Q: What surface does this nanobody cover? Its target is an SCP2 domain-containing protein from Gammaproteobacteria.

Target: MDDDQLIAKLRARFDAEAAENVSAIYQFDLDDVEDYHMTIDHGSLDIQPGRHPDPSVTISSDTTTLMALVKKELNAMQALLTGKVKVKGDIGLASRLPKLFSRSSP

Starting nanobody: QVQLVESGGGLVQAGGSLRLSCVVSGSDLDNFDIGWYRQAPGKQRELVAAILKKGSPEYVDSVKGRFTISKDNAKKTVYLQMNSLKPEDTADYFCNLDDEESPDLNVWGQGTQVTVSS

A model of the two together, with the target as the first chain:
Amino acid sequence: MDDDQLIAKLRARFDAEAAENVSAIYQFDLDDVEDYHMTIDHGSLDIQPGRHPDPSVTISSDTTTLMALVKKELNAMQALLTGKVKVKGDIGLASRLPKLFSRSSP
Amino acid sequence: QVQLVESGGGLVQAGGSLRLSCVVSGSDLDNFDIGWYRQAPGKQRELVAAILKKGSPEYVDSVKGRFTISKDNAKKTVYLQMNSLKPEDTADYFCNLDDEESPDLNVWGQGTQVTVSS
């Protein structure tokens, strides 16, 4: 999918209540579109193109895999075991990603 | 609160075996995806073996056939049997429990050190 579709889907699924106790910067290194970084700060969400100089965690995948993880169509541990996703930094923050984007889209 | 304590690490010669244990308190194992991760000096922490609550054990290619993850629900203990150990297996090993249905239930232990000498 293209990056406009990716960002729109992430914003639609973001659960601000689930994110109330989160303060983190997620770097997404994507194979098929440009990279993005995402700042979550106590229930707020900011998504910007490019690379953050000091992310809390870096998640490397393609857009299809990232959305499958967010939608819980692909288990995170299984994705790590099969090499579909790579994680640098705080892997505990990476495992929280599907929980933060748990709203159902119409 | 859920707590994890790993044990069983140590120094072993290449080709040897170790069994790691992860004792869980404060919860049953049934509700979690369970993983063993490792972190070598200067490297990122990586998942090596997992038992998903809805699945059978799975492994990364580099440990398949050598490592076996298992659990004992009655003892609330997770195991990693490591056979045919190589110097590349030298790392801190961490047990992880994750409940994807609860945003606050991702629990780590303190780790146990495995050193494999050549």

A: It covers a mostly helical surface where hydrophobic side chains lie alongside polar and basic ones. All structures and outcomes here are computed rather than measured, so real binding may differ.

Q: In CDR1, D33 hydrogen-bonds to target N75 and rests against target M77, numbering sequentially along each chain. Would D33T mature affinity?

A: No, predicted affinity erodes. Threonine keeps both partners, but contacts shift elsewhere: binder E58 loses its hydrogen bond to target Q78, and binder D98 moves its salt bridge from target K99 to K72. That rearrangement may be the cost.

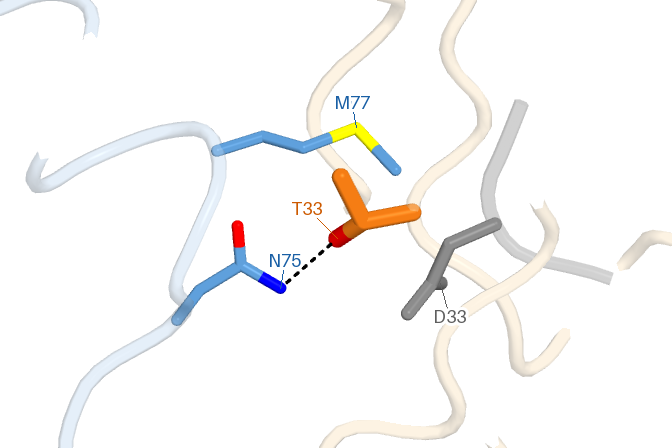
D33T is shown near target N75 and M77, with the old side chain gray, the new one orange and target residues blue. In every panel, a dashed line is a polar contact in that particular model; the text follows the consensus of the predictions, so the two can differ.

Q: Nearby, G35 only grazes target M77. Does G35Y favour or disfavour binding?

A: It strongly disfavours predicted binding, and no reliable pose emerges. There is probably no room for a ring here.

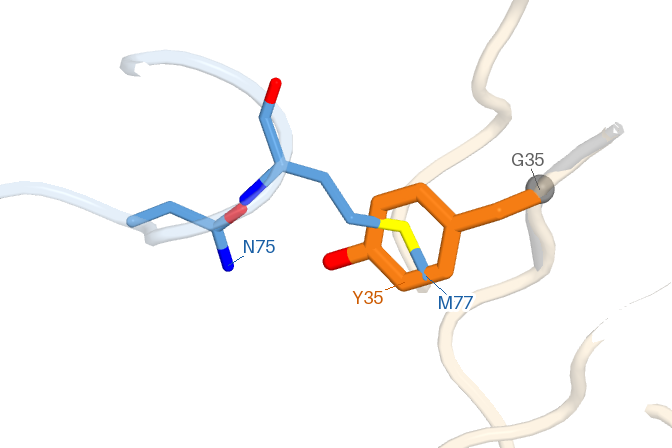
G35Y is laid onto the parent's pose beside target N75 and M77.

Q: Does G35D, a smaller replacement for that glycine, improve affinity?

A: No, predicted affinity drops sharply, again without a dependable pose. Even aspartate may crowd target M77, and burying its charge would add a penalty.

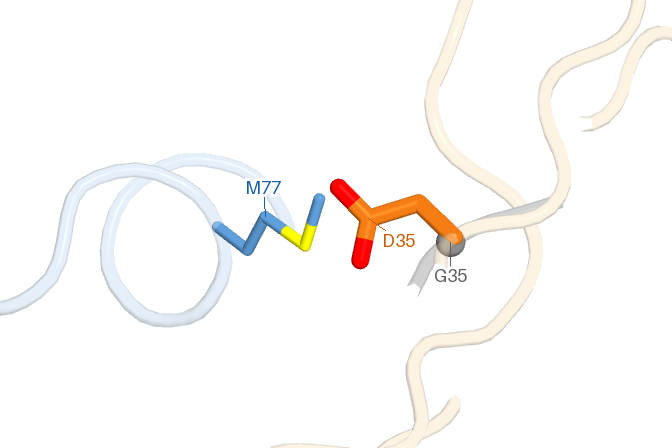
G35D is laid onto the parent's pose beside target M77.

Q: How does N31P/S102D/P103V rank against the parent? N31 in CDR1 has no steady contact. In CDR3, the S102 backbone bonds to target K99, while P103 lies against K99 and makes a backbone hydrogen bond to target R96.

A: The variant is predicted to bind more strongly and becomes the parent. P31 has no steady partner, D102 keeps the backbone bond, and V103 touches target K99 without the R96 bond. Extra negative charge may suit this basic patch, or removing proline may relax the loop, but this step isolates no single mutation.

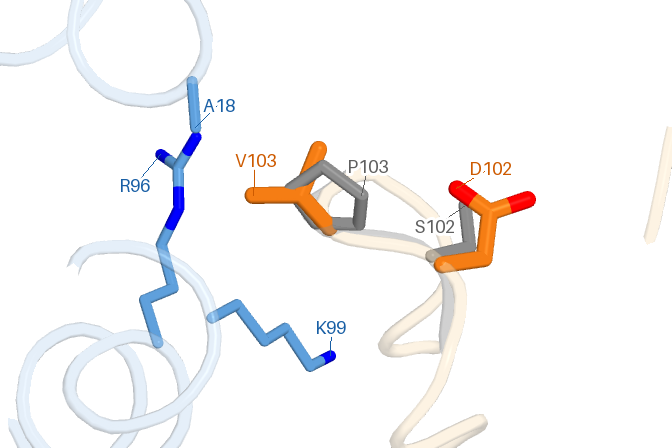
P103V and S102D are shown with target A18, R96 and K99.

Q: D28 in CDR1 makes no lasting target contact. Is D28T affinity-maturing?

A: No, modelled affinity stays about flat, so the parent stays. Threonine also finds no partner, which probably explains the indifference.

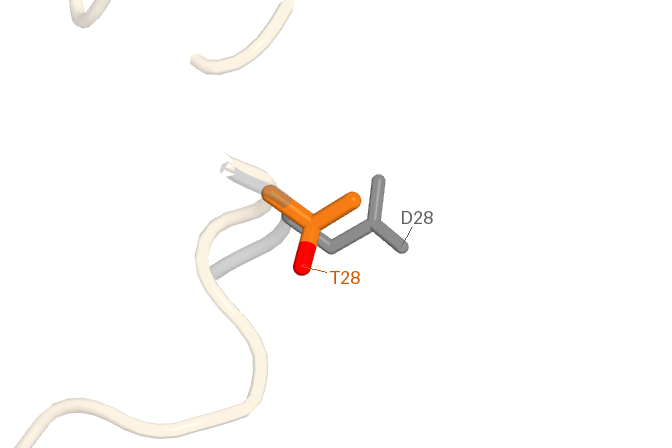
D28T is shown with no target residue close enough to draw.

Q: N106 in CDR3 hydrogen-bonds to target S95. Does N106F favour binding?

A: It favours binding in the prediction and is carried forward. The ring lies across target I91, G92 and S95, and binder V103 gains contact with target R96. Covering this largely nonpolar patch seems worth more than the hydrogen bond.

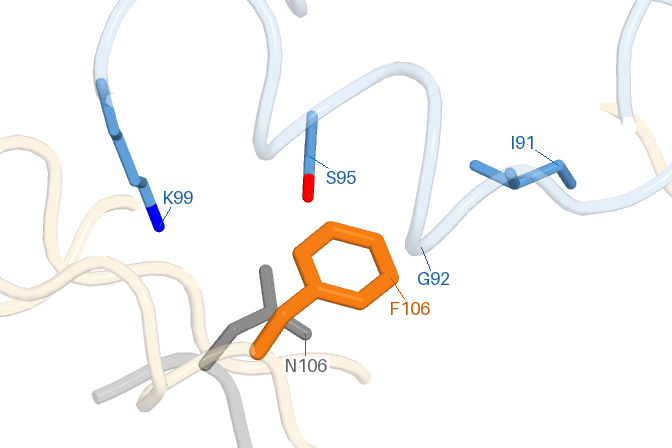
N106F is shown with target I91, G92, S95 and K99.

Q: Its neighbour L105 just brushes target K99. Does L105G improve affinity?

A: Yes, predicted affinity improves, and the parent now carries G105. Glycine also only brushes target K99, and binder V103 stops packing against that lysine, so the contacts don't explain the gain. Backbone freedom may help the loop settle.

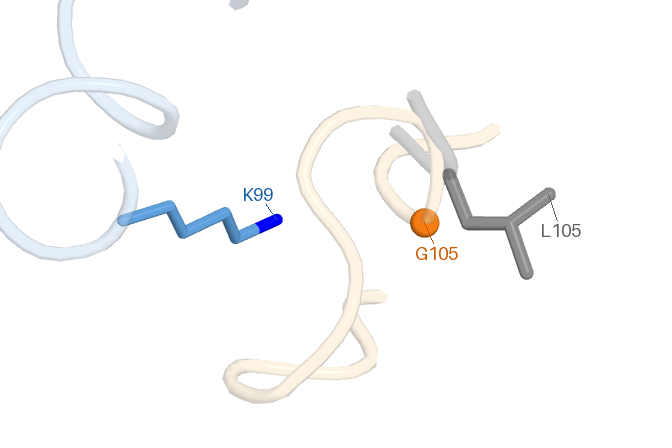
L105G is shown with target K99.

Q: In CDR3, the E100 backbone hydrogen-bonds to target K72. Which is predicted to bind more strongly, E100K or the parent?

A: Neither; they look equivalent in the model, and E100 stays. The bond survives the charge reversal, presumably because it needs only the backbone.

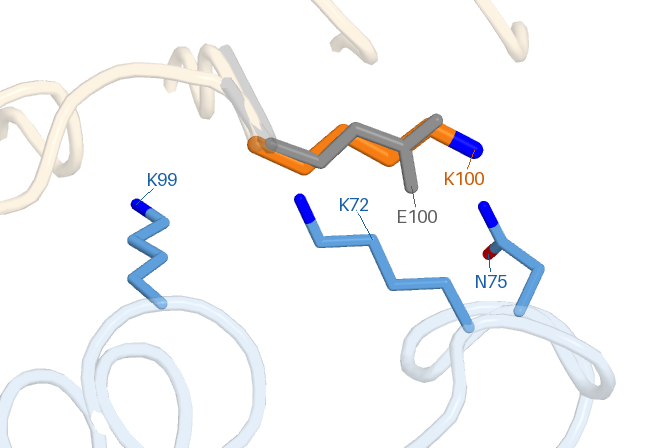
E100K is shown with target K72, N75 and K99.

Q: L52 in CDR2 sits against target N75, M77 and Q78. Would L52E count as affinity maturation?

A: No, expected affinity is about level, and leucine stays. Glutamate keeps only target N75, while binder V103 picks up target L100. Leucine's broader packing appears dispensable.

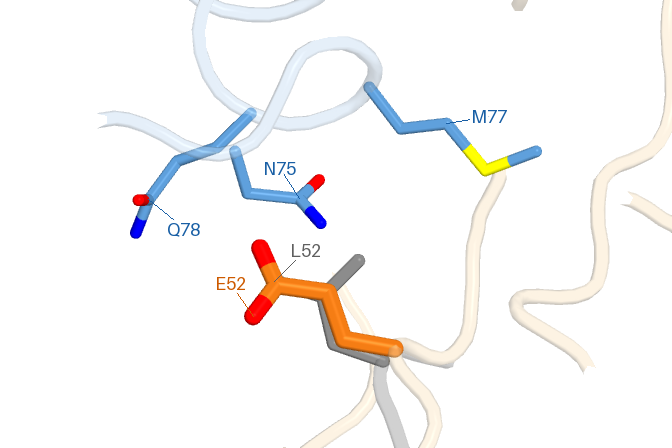
L52E is shown with target N75, M77 and Q78.

Q: Binder I34 and G35 both skim target M77, and E58 in CDR2 touches and hydrogen-bonds to target Q78. Does I34F/G35D/E58H favour or disfavour binding?

A: It heavily disfavours modelled binding, leaving no trustworthy pose. G35D does that alone in the starting design, so it may suffice here; the effects of the other two mutations remain unknown.

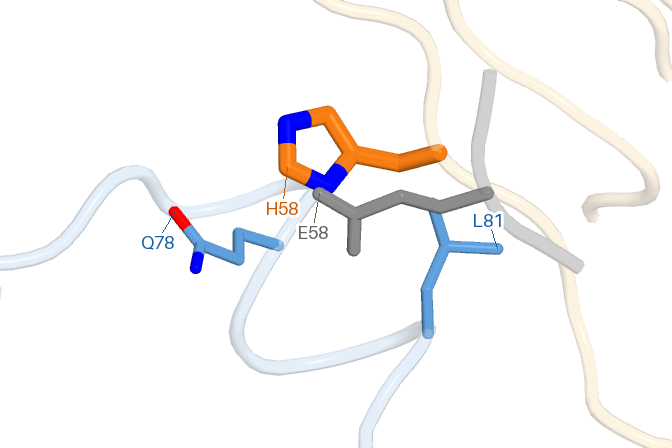
E58H is shown with target Q78 and L81.

Q: Binder D99 in CDR3 makes a backbone hydrogen bond to target K99. Does D99G improve affinity?

A: No, computed affinity falls steeply. Glycine holds no steady contact, and binder R45, D98 and E100 lose their links to target I91, K99 and K72, respectively. Aspartate probably helps maintain a loop shape that glycine lets slip.

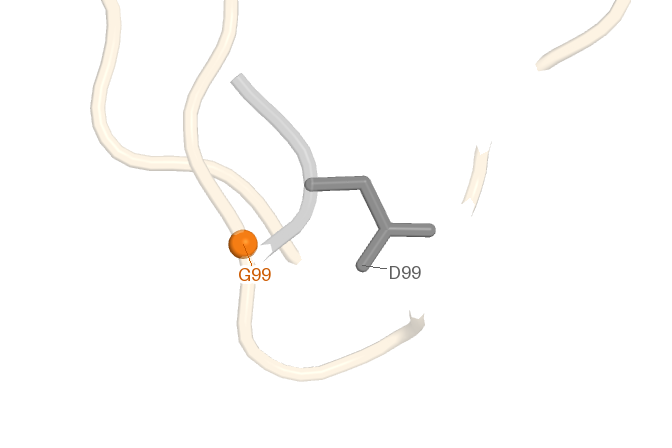
D99G is shown with no target residue near enough to draw.

Q: F106 covers target I91, G92 and S95. How does F106L rank against the parent?

A: The parent is predicted to bind far more strongly. Leucine retains only target G92. Binder V103 gains target A18, but binder R45 leaves target I91, and salt bridges from binder E101 to target K72 and binder D104 to target R96 disappear. The ring's breadth seems to matter beyond hydrophobicity alone.

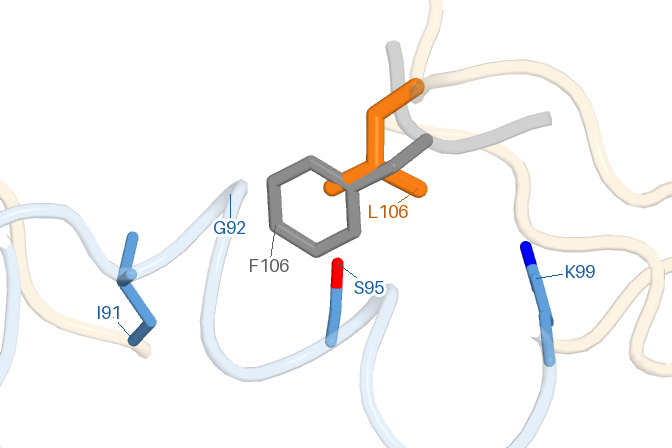
F106L is shown with target I91, G92, S95 and K99.

Q: In the parent, V103 now meets target R96 through both packing and a backbone hydrogen bond. Would V103Y mature affinity?

A: No, it erodes predicted affinity. Tyrosine reaches target V22, R96, K99 and L100, but the backbone bond goes, as do the salt bridges of binder E101 and D104. Its bulk may displace the loop.

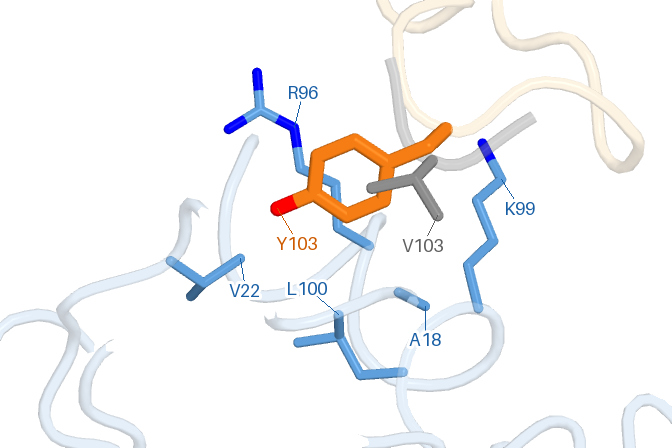
V103Y is shown with target A18, V22, R96, K99 and L100.

Q: Does L52H/V103W/F106Q favour binding? It replaces the leucine against target N75, M77 and Q78, the valine against target R96, and the ring over target I91, G92 and S95.

A: It greatly disfavours predicted binding. H52 hydrogen-bonds to target N75 and W103 reaches the same residues as tyrosine, but Q106 scarcely meets target G92 and S95. Binder D98, D99 and D102 all lose their bonds to target K99. The single mutations point to positions 103 and 106, though neither is isolated here.

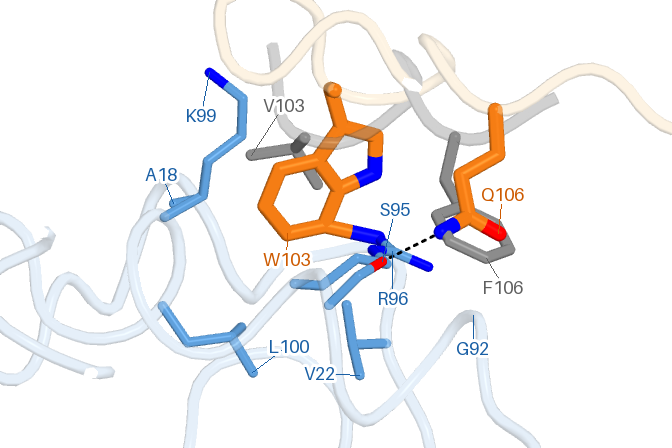
V103W and F106Q are shown with target residues including V22, G92, S95, R96 and K99.

Q: Binder D33, E58 and E100 hydrogen-bond to target N75, Q78 and K72, respectively. Does D33S/E58G/E100A improve affinity?

A: No, expected affinity drops a long way. All three bonds vanish, leaving glancing contacts, and binder D98 loses its salt bridge to target K99. Shortening these side chains together probably loosens the interface, but their shares are unclear.

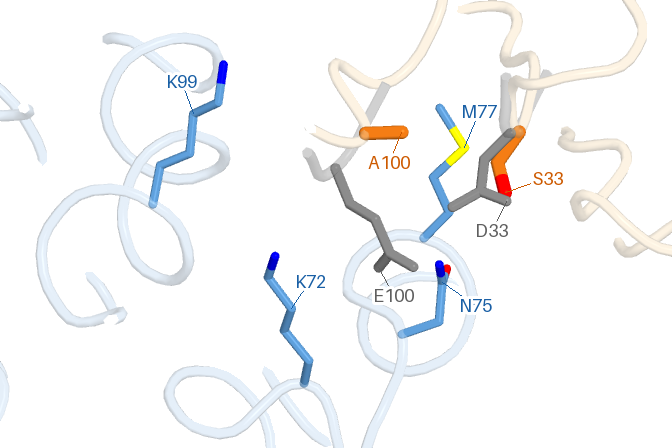
D33S and E100A are shown with target K72, N75, M77 and K99.

Q: Which is expected to bind more strongly, G35F/L52I/D98Y or the parent? G35 grazes target M77, L52 contacts target N75, M77 and Q78, and D98 pairs with target K99.

A: The parent, by a wide predicted margin; the variant cannot be placed with confidence. Crowding at binder position 35 would fit the other replacements there, and removing the salt bridge may contribute.

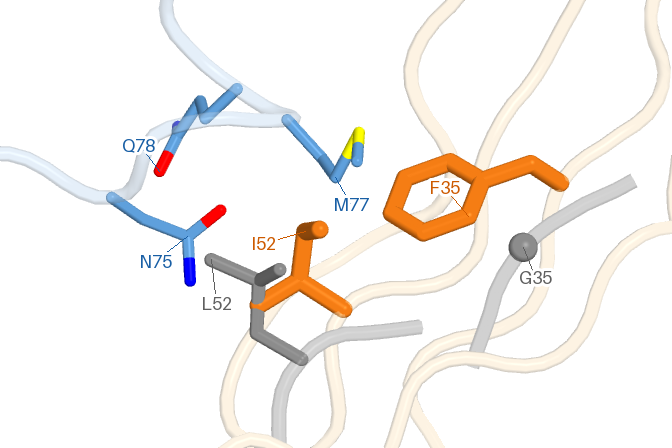
L52I and G35F are shown with target N75, M77 and Q78.

Q: Which design is best overall?

A: The one carrying N31P/S102D/P103V/L105G/N106F. It is predicted to bind far better than the start, with a confidently modelled interface.

Final nanobody: QVQLVESGGGLVQAGGSLRLSCVVSGSDLDPFDIGWYRQAPGKQRELVAAILKKGSPEYVDSVKGRFTISKDNAKKTVYLQMNSLKPEDTADYFCNLDDEEDVDGFVWGQGTQVTVSS

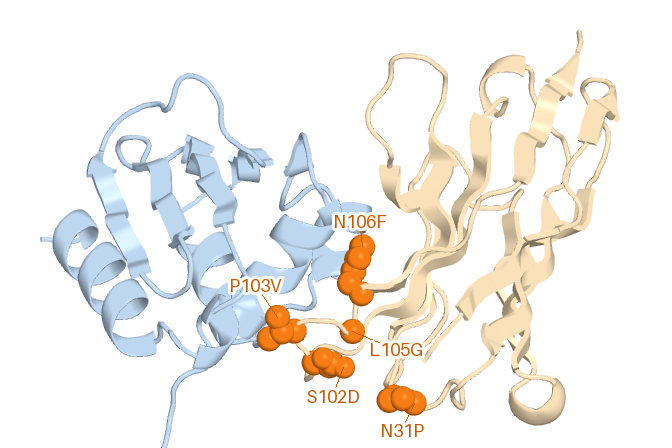
The final complex shows the target in pale blue and the binder in pale orange, with side chains that differ from the start as orange spheres.

Q: What does this target want from a binder?

A: The predictions favour covering its hydrophobic patches. Framework Y37, R45 and W108 meet target I91, while binder L47, A50 and V60 cover target M77, L80 and L81, though no step tests these positions. At binder 106, phenylalanine is preferred over asparagine or leucine.

They also favour an acidic CDR3, with D98, E101 and D104 pairing with target K99, K72 and R96, and D99 and D102 supplying backbone bonds. That loop does best with a compact valine at 103 and glycine at 105. Binder D33 and E58 provide polar partners for target N75 and Q78, whereas D28T, L52E and E100K each make little difference.

They argue against replacing binder G35, putting glycine at 99 or a large aromatic at 103, and trimming several polar contacts at once.